# Mutating a minibinder against a four-helix bundle

The starting design is a helical minibinder of 89 residues that sits against a four-helix bundle protein from Campylobacterales. All structures and binding effects described here are computed, not measured.

Target sequence: MTHDSVAYRFPEGNFYRKMVMFLKQLNLYLNHFPSHEKFGLALGIRNDAYVIFDLMVEGQKRHYKKTSLTELDVAVERLRMKLLLAYELGYFSYKTKSDTVVTCAMLSEKRYGVLSLQLDEIGRIVGGWIKKVKEELKW

Starting design: MDLFERLFKDLDILLEAVEGDEEAREAIIEDMAMIIFGKFQAADDKEIQEQFVSFLRSQGQTEEEIDEIANDLDKGYEKFLEVIRARVN

The predicted pose of the binder on its target:
């Protein structure tokens, strides 16, 4: 069996793998939010991410998928906006062991940026899934 | 667009900012390795994926090692982190 070497190395369309990678990285960053947000925005973000996971599972099980995929699409956008909010509130600029203004600012932008990119990819997968379901007349 | 070249340049800038502080240096290496790995894993662009593979080859990775980095959620990151550590010695 012949593989395109690039396609073989980066399997396409595996929503579950994308969610797992996103959740691993998201949970690491959420653990550094200020303690007053532990049961506030950090919890809200974590719960919204798990709602996306739950809706992925629900969408796979239902025959007619309009409700589940519509809710999934909204849930992705809701989480996107909460991640932007957390960035604007400075919650990705926590120090690790490096404590300069330049380091904190650069890392803050990069931490938010990788989560945003991962969520954009998840959003593209949801959009493609909606398109496929419409073509299959299961909307 | 050369997103990953910019990320590696930023890594070098961050490491210069903490020169002489070994603990801070390790923290930055791990943080940036996670960021770079996450962006490569999120990419659904064949050109970006080819750039990632080309980078790993340039760092001495075999095709089997590249496959492991790309496909194994846990071991892939650990292998990539080792590649980054070797690069920034």
């Amino acid at each position: 069996m012949t593989h395109d070497s690039v396609a073989y190395r980066f399997p396409e369309g595996n929503f579950y793998r994308k969610m797992v990678m996103f959740l691993k990285q998201l949970n690491l960053y959420l653990n550094h939010f200020p303690s007053h947000e532990k049961f506030g925005l950090a919890l809200g973000i974590r719960n919204d991410a798990y709602v996306i996971f739950d809706l992925m599972v629900e969408g796979q099980k239902r025959h007619y998928k309009k409700t589940s995929l519509t809710e999934l699409d909204v849930a992705v956008e809701r989480l996107r906006m909460k991640l932007l909010l957390a960035y604007e509130l400075g919650y990705f600029s926590y120090k690790t062991k490096s404590d300069t203004v330049v380091t904190c600012a650069m890392l803050s932008e990069k931490r938010y940026g990788v989560l945003s990119l991962q969520l954009d990819e998840i959003g593209r997968i949801v959009g493609g899934w909606i398109k496929k379901v419409k073509e299959e007349l299961k909307w | 667009m050369d997103l990953f070249e910019r990320l590696f340049k930023d890594l070098d800038i961050l490491l210069e900012a903490v020169e002489g502080d070994e603990e801070a240096r390790e923290a930055i290496i791990e943080d940036m390795a996670m960021i770079i790995f996450g962006k490569f894993q999120a990419a659904d662009d064949k050109e970006i994926q080819e750039q990632f593979v080309s980078f790993l080859r340039s760092q001495g990775q075999t095709e089997e090692e590249i496959d492991e980095i790309a496909n194994d959620l846990d071991k892939g990151y650990e292998k990539f982190l080792e590649v980054i550590r070797a690069r920034v010695n």

The binder's second helix runs between two target helices, one bearing Met21 and Gln25, the other Leu107, Val114 and Leu117. Its first helix rests on target Met106, and its later helices reach target Phe10 and Arg17. Each mutant is built on, and compared with, the best design so far. Mutated residues always belong to the binder.

## Aspartate 10 to glutamate, lysine 39 to glutamate

Q: Asp10 touches target Met106 and forms a salt bridge with Lys110, while Lys39 rests on target Val114 and Leu117. What do two glutamates do?

A: Computed binding goes down sharply, and no reliable pose emerges. Negative charge may suit the nonpolar patch poorly, but neither mutation is tested alone.

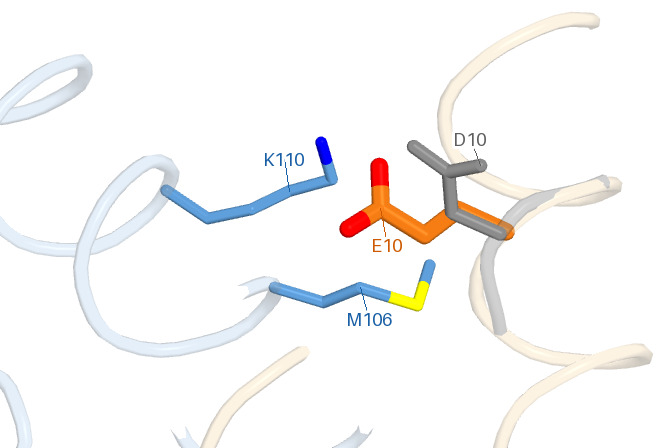
Aspartate 10 (gray) to glutamate (orange), overlaid on the earlier pose, with target Met106 and Lys110 in blue. Dashes in these pictures mark polar contacts in a single prediction; the text counts only contacts that most of the models share.

## Methionine 34 to arginine, isoleucine 66 to arginine

Q: Met34 lies against target Gln25 and Leu28, and Ile66 against target Arg9. How do arginines fare?

A: They are predicted to impair binding severely, leaving the binder's placement uncertain. Crowding at position 34 or repulsion from target Arg9 could be responsible.

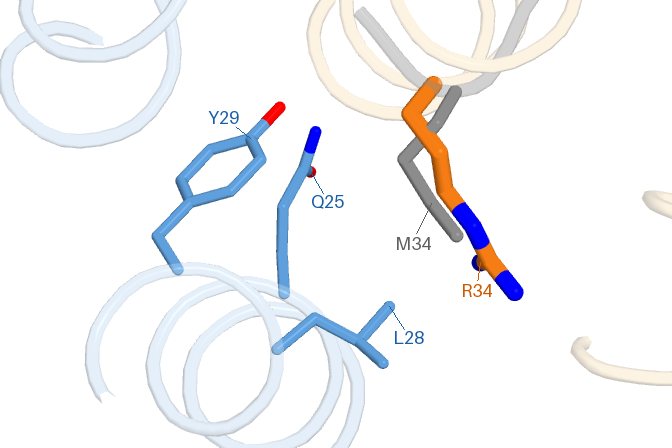
Methionine 34 to arginine, overlaid on the earlier pose beside target Gln25, Leu28 and Tyr29.

## Lysine 46 to asparagine

Q: Lys46 grazes target Val6 and Ala7. What follows from shortening it?

A: Computed binding stays about level, so the starting design remains the best so far. Asn46 has no lasting contact, suggesting that this position contributes little.

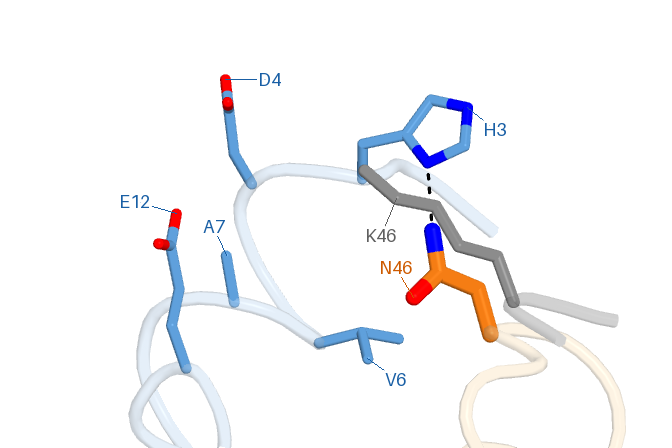
Lysine 46 to asparagine, near target Val6 and Ala7.

## Leucine 14 to valine, methionine 34 to glutamate

Q: Leu14 covers target Thr103 and Met106, and Met34 meets target Gln25 and Leu28. How does this mutant compare?

A: It is expected to reduce affinity greatly and has no dependable pose. Valine may lack reach, and glutamate may place charge where nonpolar packing is needed.

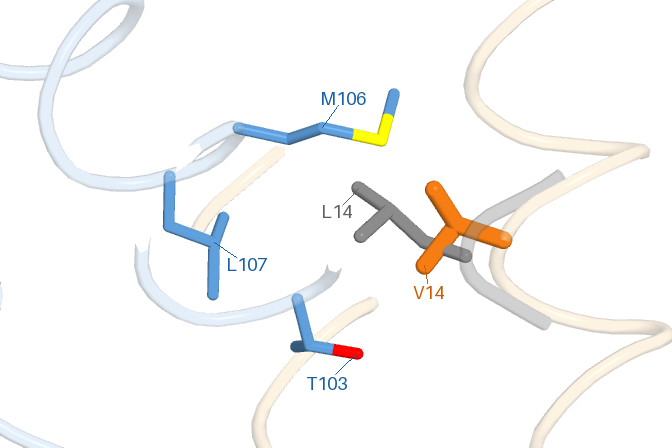
Leucine 14 to valine, overlaid on the earlier pose beside target Thr103, Met106 and Leu107.

## Alanine 24 to glutamate

Q: Ala24 touches Ser98 in a target loop. What does a longer, acidic side chain do?

A: The modelled interface improves, and the mutation is carried forward. Glu24 lies along the target loop, hydrogen bonding to Thr96 and the backbone of Lys97 and Ser98. Its carboxylate probably satisfies donors that alanine's methyl group cannot.

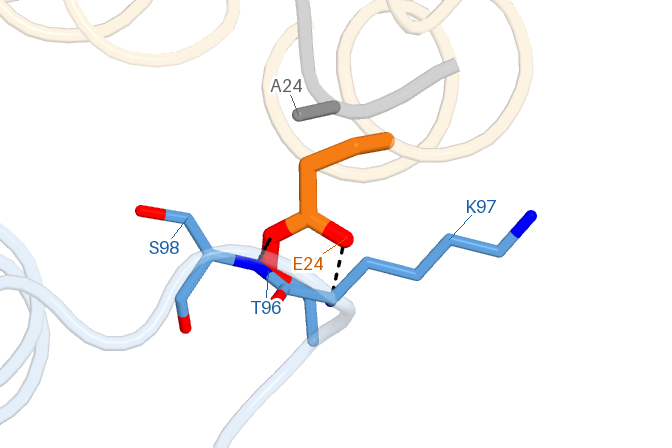
Alanine 24 to glutamate, with target Thr96, Lys97 and Ser98.

## Leucine 14 to glutamate, aspartate 74 to glutamate

Q: Leu14 now contacts target Thr103, Met106 and Leu107, while Asp74 skims target Lys24. What happens when both become glutamate?

A: The pair is computed to be highly unfavorable, with no convincing pose. Charge against a largely nonpolar surface seems a likelier cause than the conservative change at position 74.

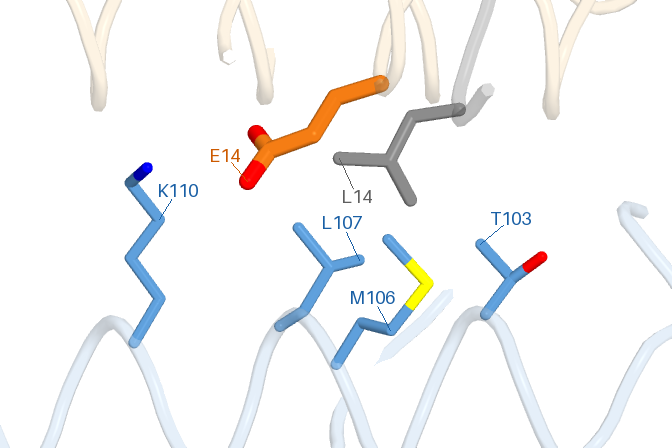
Leucine 14 to glutamate, with target Thr103, Met106 and Leu107.

## Glycine 38 to threonine

Q: Gly38 lightly brushes target Gln25, Val114 and Gln118. What comes of adding a side chain?

A: Computed binding goes down. Thr38 meets target Val114 and Gln118, but binder Lys39 and Ala42 lose those respective contacts, and binder Met34 loses its backbone hydrogen bond to target Gln25. Threonine may wedge the helices apart.

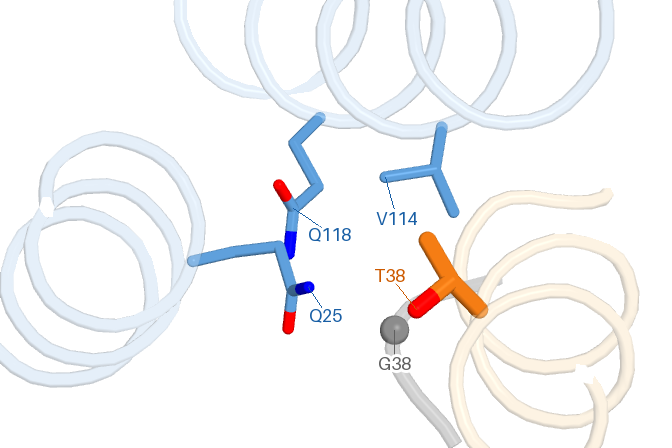
Glycine 38 to threonine, with target Gln25, Val114 and Gln118.

## Aspartate 31 to asparagine

Q: Asp31 touches target Leu107 and pairs with Arg111. What is the effect of removing its charge?

A: This is predicted to impair binding. The binder adopts another pose, with Asn31 hydrogen bonding to target Gln25 and the Met21 backbone. The salt bridge probably helps fix the original alignment.

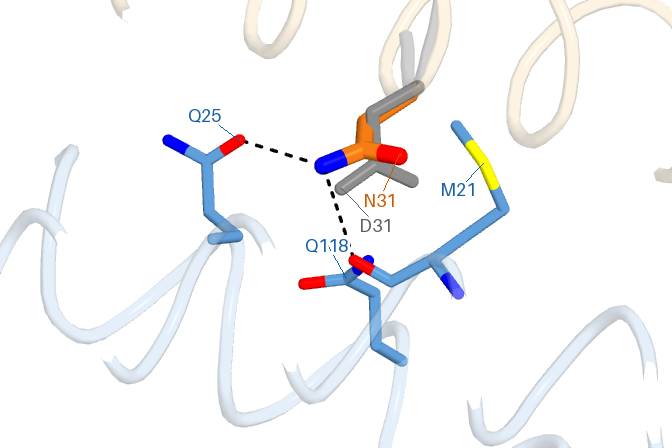
Aspartate 31 to asparagine, with the old binder overlaid on the new pose near target Met21 and Gln25.

## Methionine 32 to isoleucine, glutamine 41 to proline

Q: Met32 leans on target Lys110, and Gln41 makes a backbone hydrogen bond to target Lys18. How does the interface respond?

A: The modelled interface deteriorates. Both new residues make only glancing contact, and packing on target Met21 and Leu117 is lost despite a new hydrogen bond to Gln118. Proline may distort the helix, though isoleucine could also contribute.

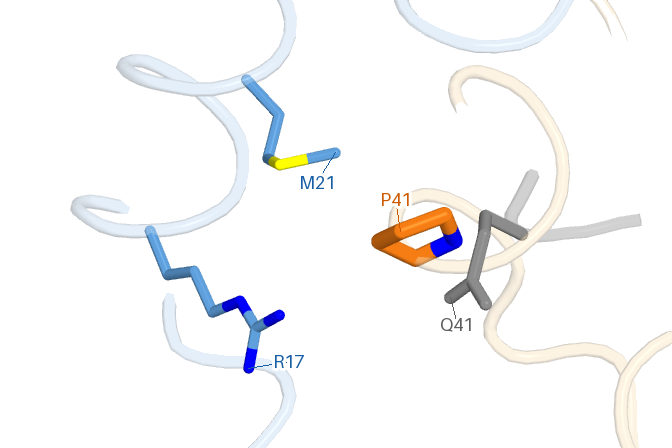
Glutamine 41 to proline, with target Arg17 and Met21.

## Alanine 43 to leucine, valine 53 to isoleucine

Q: In the best design so far, neither Ala43 nor Val53 keeps steady contact with the target. What does enlarging them do?

A: The pair is expected to enhance affinity greatly, and both mutations are kept. Leu43 takes over target Leu117 from binder Ala42, and Ile53 reaches target Val6, Arg9 and Phe10. Target Lys18 gains a backbone hydrogen bond with binder Ala42 and a salt bridge with binder Asp44. Added nonpolar packing probably helps, though the credit cannot be divided.

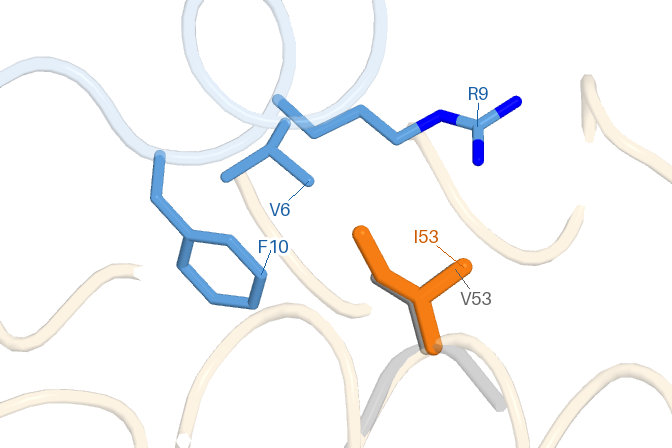
Valine 53 to isoleucine, with the old binder overlaid on the new pose near target Val6, Arg9 and Phe10.

## Lysine 39 to valine, aspartate 44 to glutamate

Q: Lys39 lies on target Val114 and Leu117, while Asp44 pairs with target Lys18 near the like-charged Glu121. How does this mutant fare?

A: Computed binding goes up, making this the best design so far. Both positions keep their partners. Binder Leu7 and Ala42 gain contact with target Lys110 and Leu117, while the binder's third helix loses some packing. Valine may suit the nonpolar patch better than lysine, but its effect is not isolated.

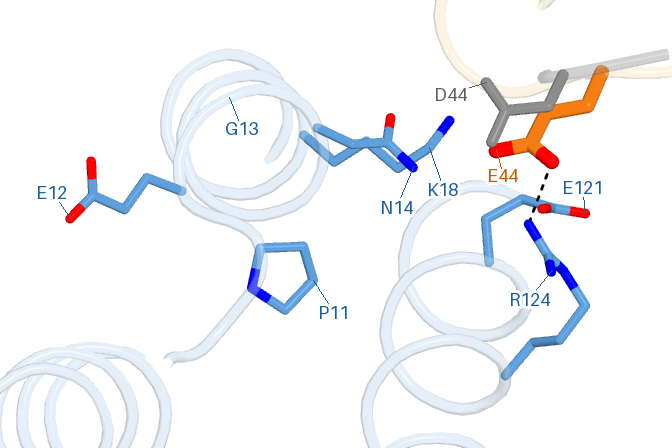
Aspartate 44 to glutamate, with target Lys18, Glu121 and Arg124.

## Methionine 34 to leucine, leucine 73 to glutamine

Q: Met34 rests on target Met21 and Gln25, and Leu73 on target Arg17, Val20 and Met21. What do these replacements bring?

A: The modelled interface deteriorates greatly. Leu34 retains only target Gln25, Gln73 makes faint contact, and binder Phe37 leaves target Met21. Uncovering that methionine plausibly explains the loss.

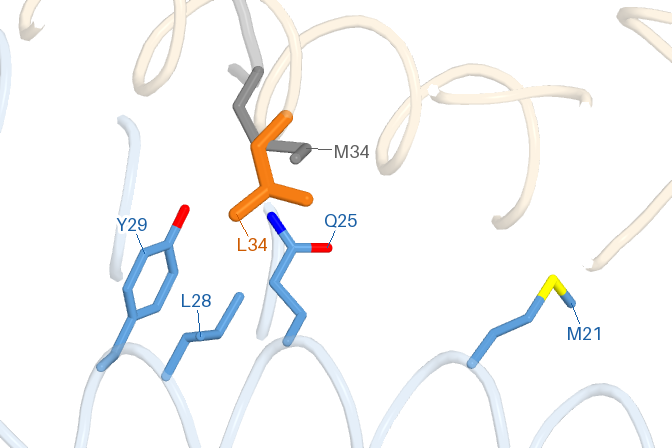
Methionine 34 to leucine, with target Met21, Gln25 and Leu28.

## Glycine 38 to alanine, leucine 73 to glutamate

Q: Gly38 grazes both target helices, while Leu73 covers target Arg17, Val20 and Met21. What do an added methyl group and charge do?

A: They are computed to be strongly unfavorable. Ala38 still makes little contact, and Glu73 trades its packing for a salt bridge with target Arg17. That apparently cannot offset the lost nonpolar cover and lost backbone hydrogen bonds to target Gln25 and Lys18.

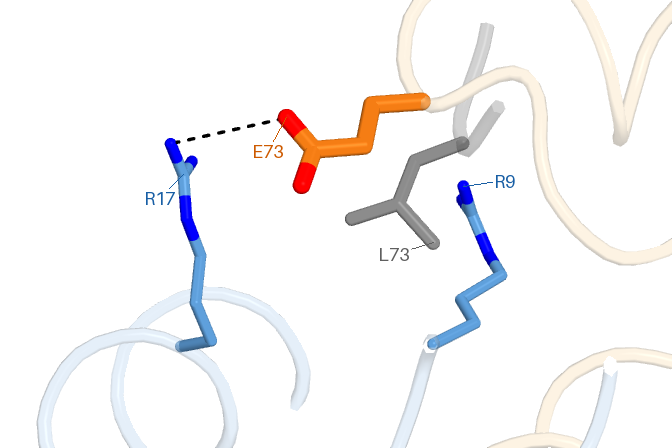
Leucine 73 to glutamate, with the old binder overlaid on the new pose near target Arg9 and Arg17.

## Leucine 43 to phenylalanine

Q: Binder Leu43 sits against target Leu117. What happens with an aromatic ring here?

A: Computed binding goes down steeply. In a different pose, Phe43 meets the target's own Leu43 and Arg46. The ring may be too bulky for the original site.

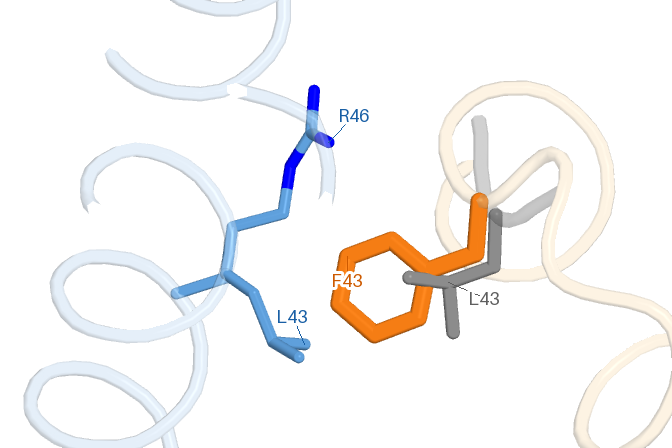
Leucine 43 to phenylalanine, with the old binder overlaid on the new pose near target Leu43 and Arg46.

## Leucine 14 to glycine, methionine 34 to histidine

Q: Leu14 contacts target Thr103, Met106 and Leu107, and Met34 contacts target Met21 and Gln25. What is the result?

A: This mutant is expected to reduce affinity considerably. Gly14 scarcely reaches target Met106, His34 shifts its packing to target Leu28, and contacts with target Thr96 and Lys97 thin out. Lost nonpolar packing at either position is a plausible cause.

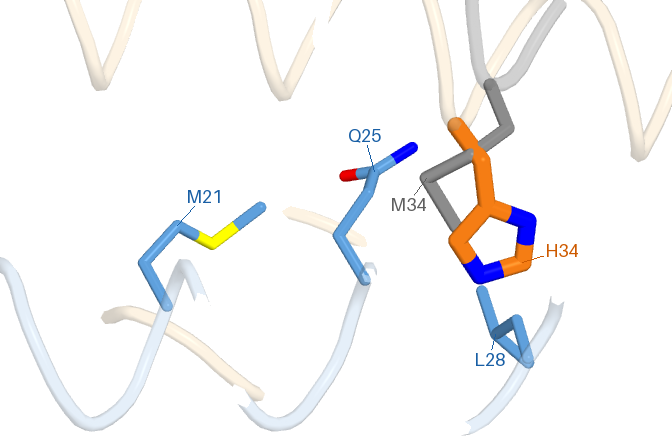
Methionine 34 to histidine, with target Met21, Gln25 and Leu28.

## Methionine 32 to alanine

Q: Met32 now rests on target Leu107. What does trimming it do?

A: The mutation is predicted to impair binding severely. Ala32 has no stable contact, and the binder also loses a salt bridge to target Lys97 and some packing on Leu117. Methionine may brace the whole second helix.

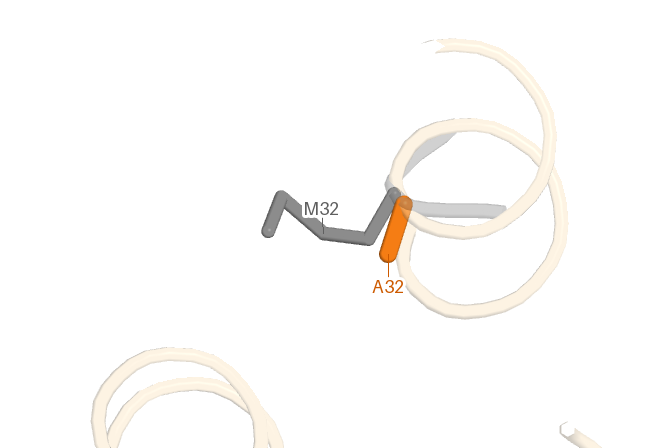
Methionine 32 to alanine, with the old binder overlaid on the new pose and no target residue near enough to draw.

## The resulting design

The best design overall carries alanine 24 to glutamate, lysine 39 to valine, alanine 43 to leucine, aspartate 44 to glutamate and valine 53 to isoleucine. Its computed binding is far better than the starting design's, and its interface is modelled with confidence.

Final design: MDLFERLFKDLDILLEAVEGDEEEREAIIEDMAMIIFGVFQALEDKEIQEQFISFLRSQGQTEEEIDEIANDLDKGYEKFLEVIRARVN

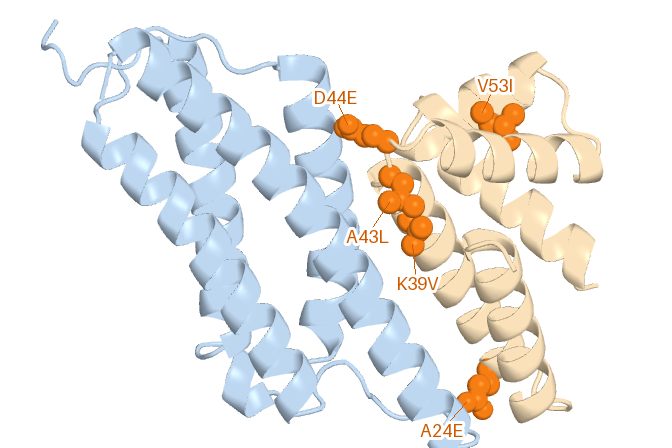
The final complex, with the target pale blue, the binder pale orange and the mutated side chains as orange spheres.

## What this target wants from a binder

The predictions favor nonpolar cover in three places: binder Leu14 and Met32 around target Met106 and Leu107; binder Met34, Phe37 and Leu73 around target Met21; and binder Ile35, Val39 and Leu43 along target Val114 and Leu117. Binder Ile53 has no steady contact in the final model, so its role is uncertain.

They also favor acidic side chains with specific partners: binder Glu24 at the target loop from Thr96 to Ser98, Asp31 at target Arg111, and Glu44 at target Lys18.

Single mutations in the binder argue against neutralizing Asp31, trimming Met32, or placing threonine at 38 or phenylalanine at 43. Paired mutations suggest, less firmly, avoiding small or charged residues at 14, polar ones at 73, proline at 41 and replacements for Met34.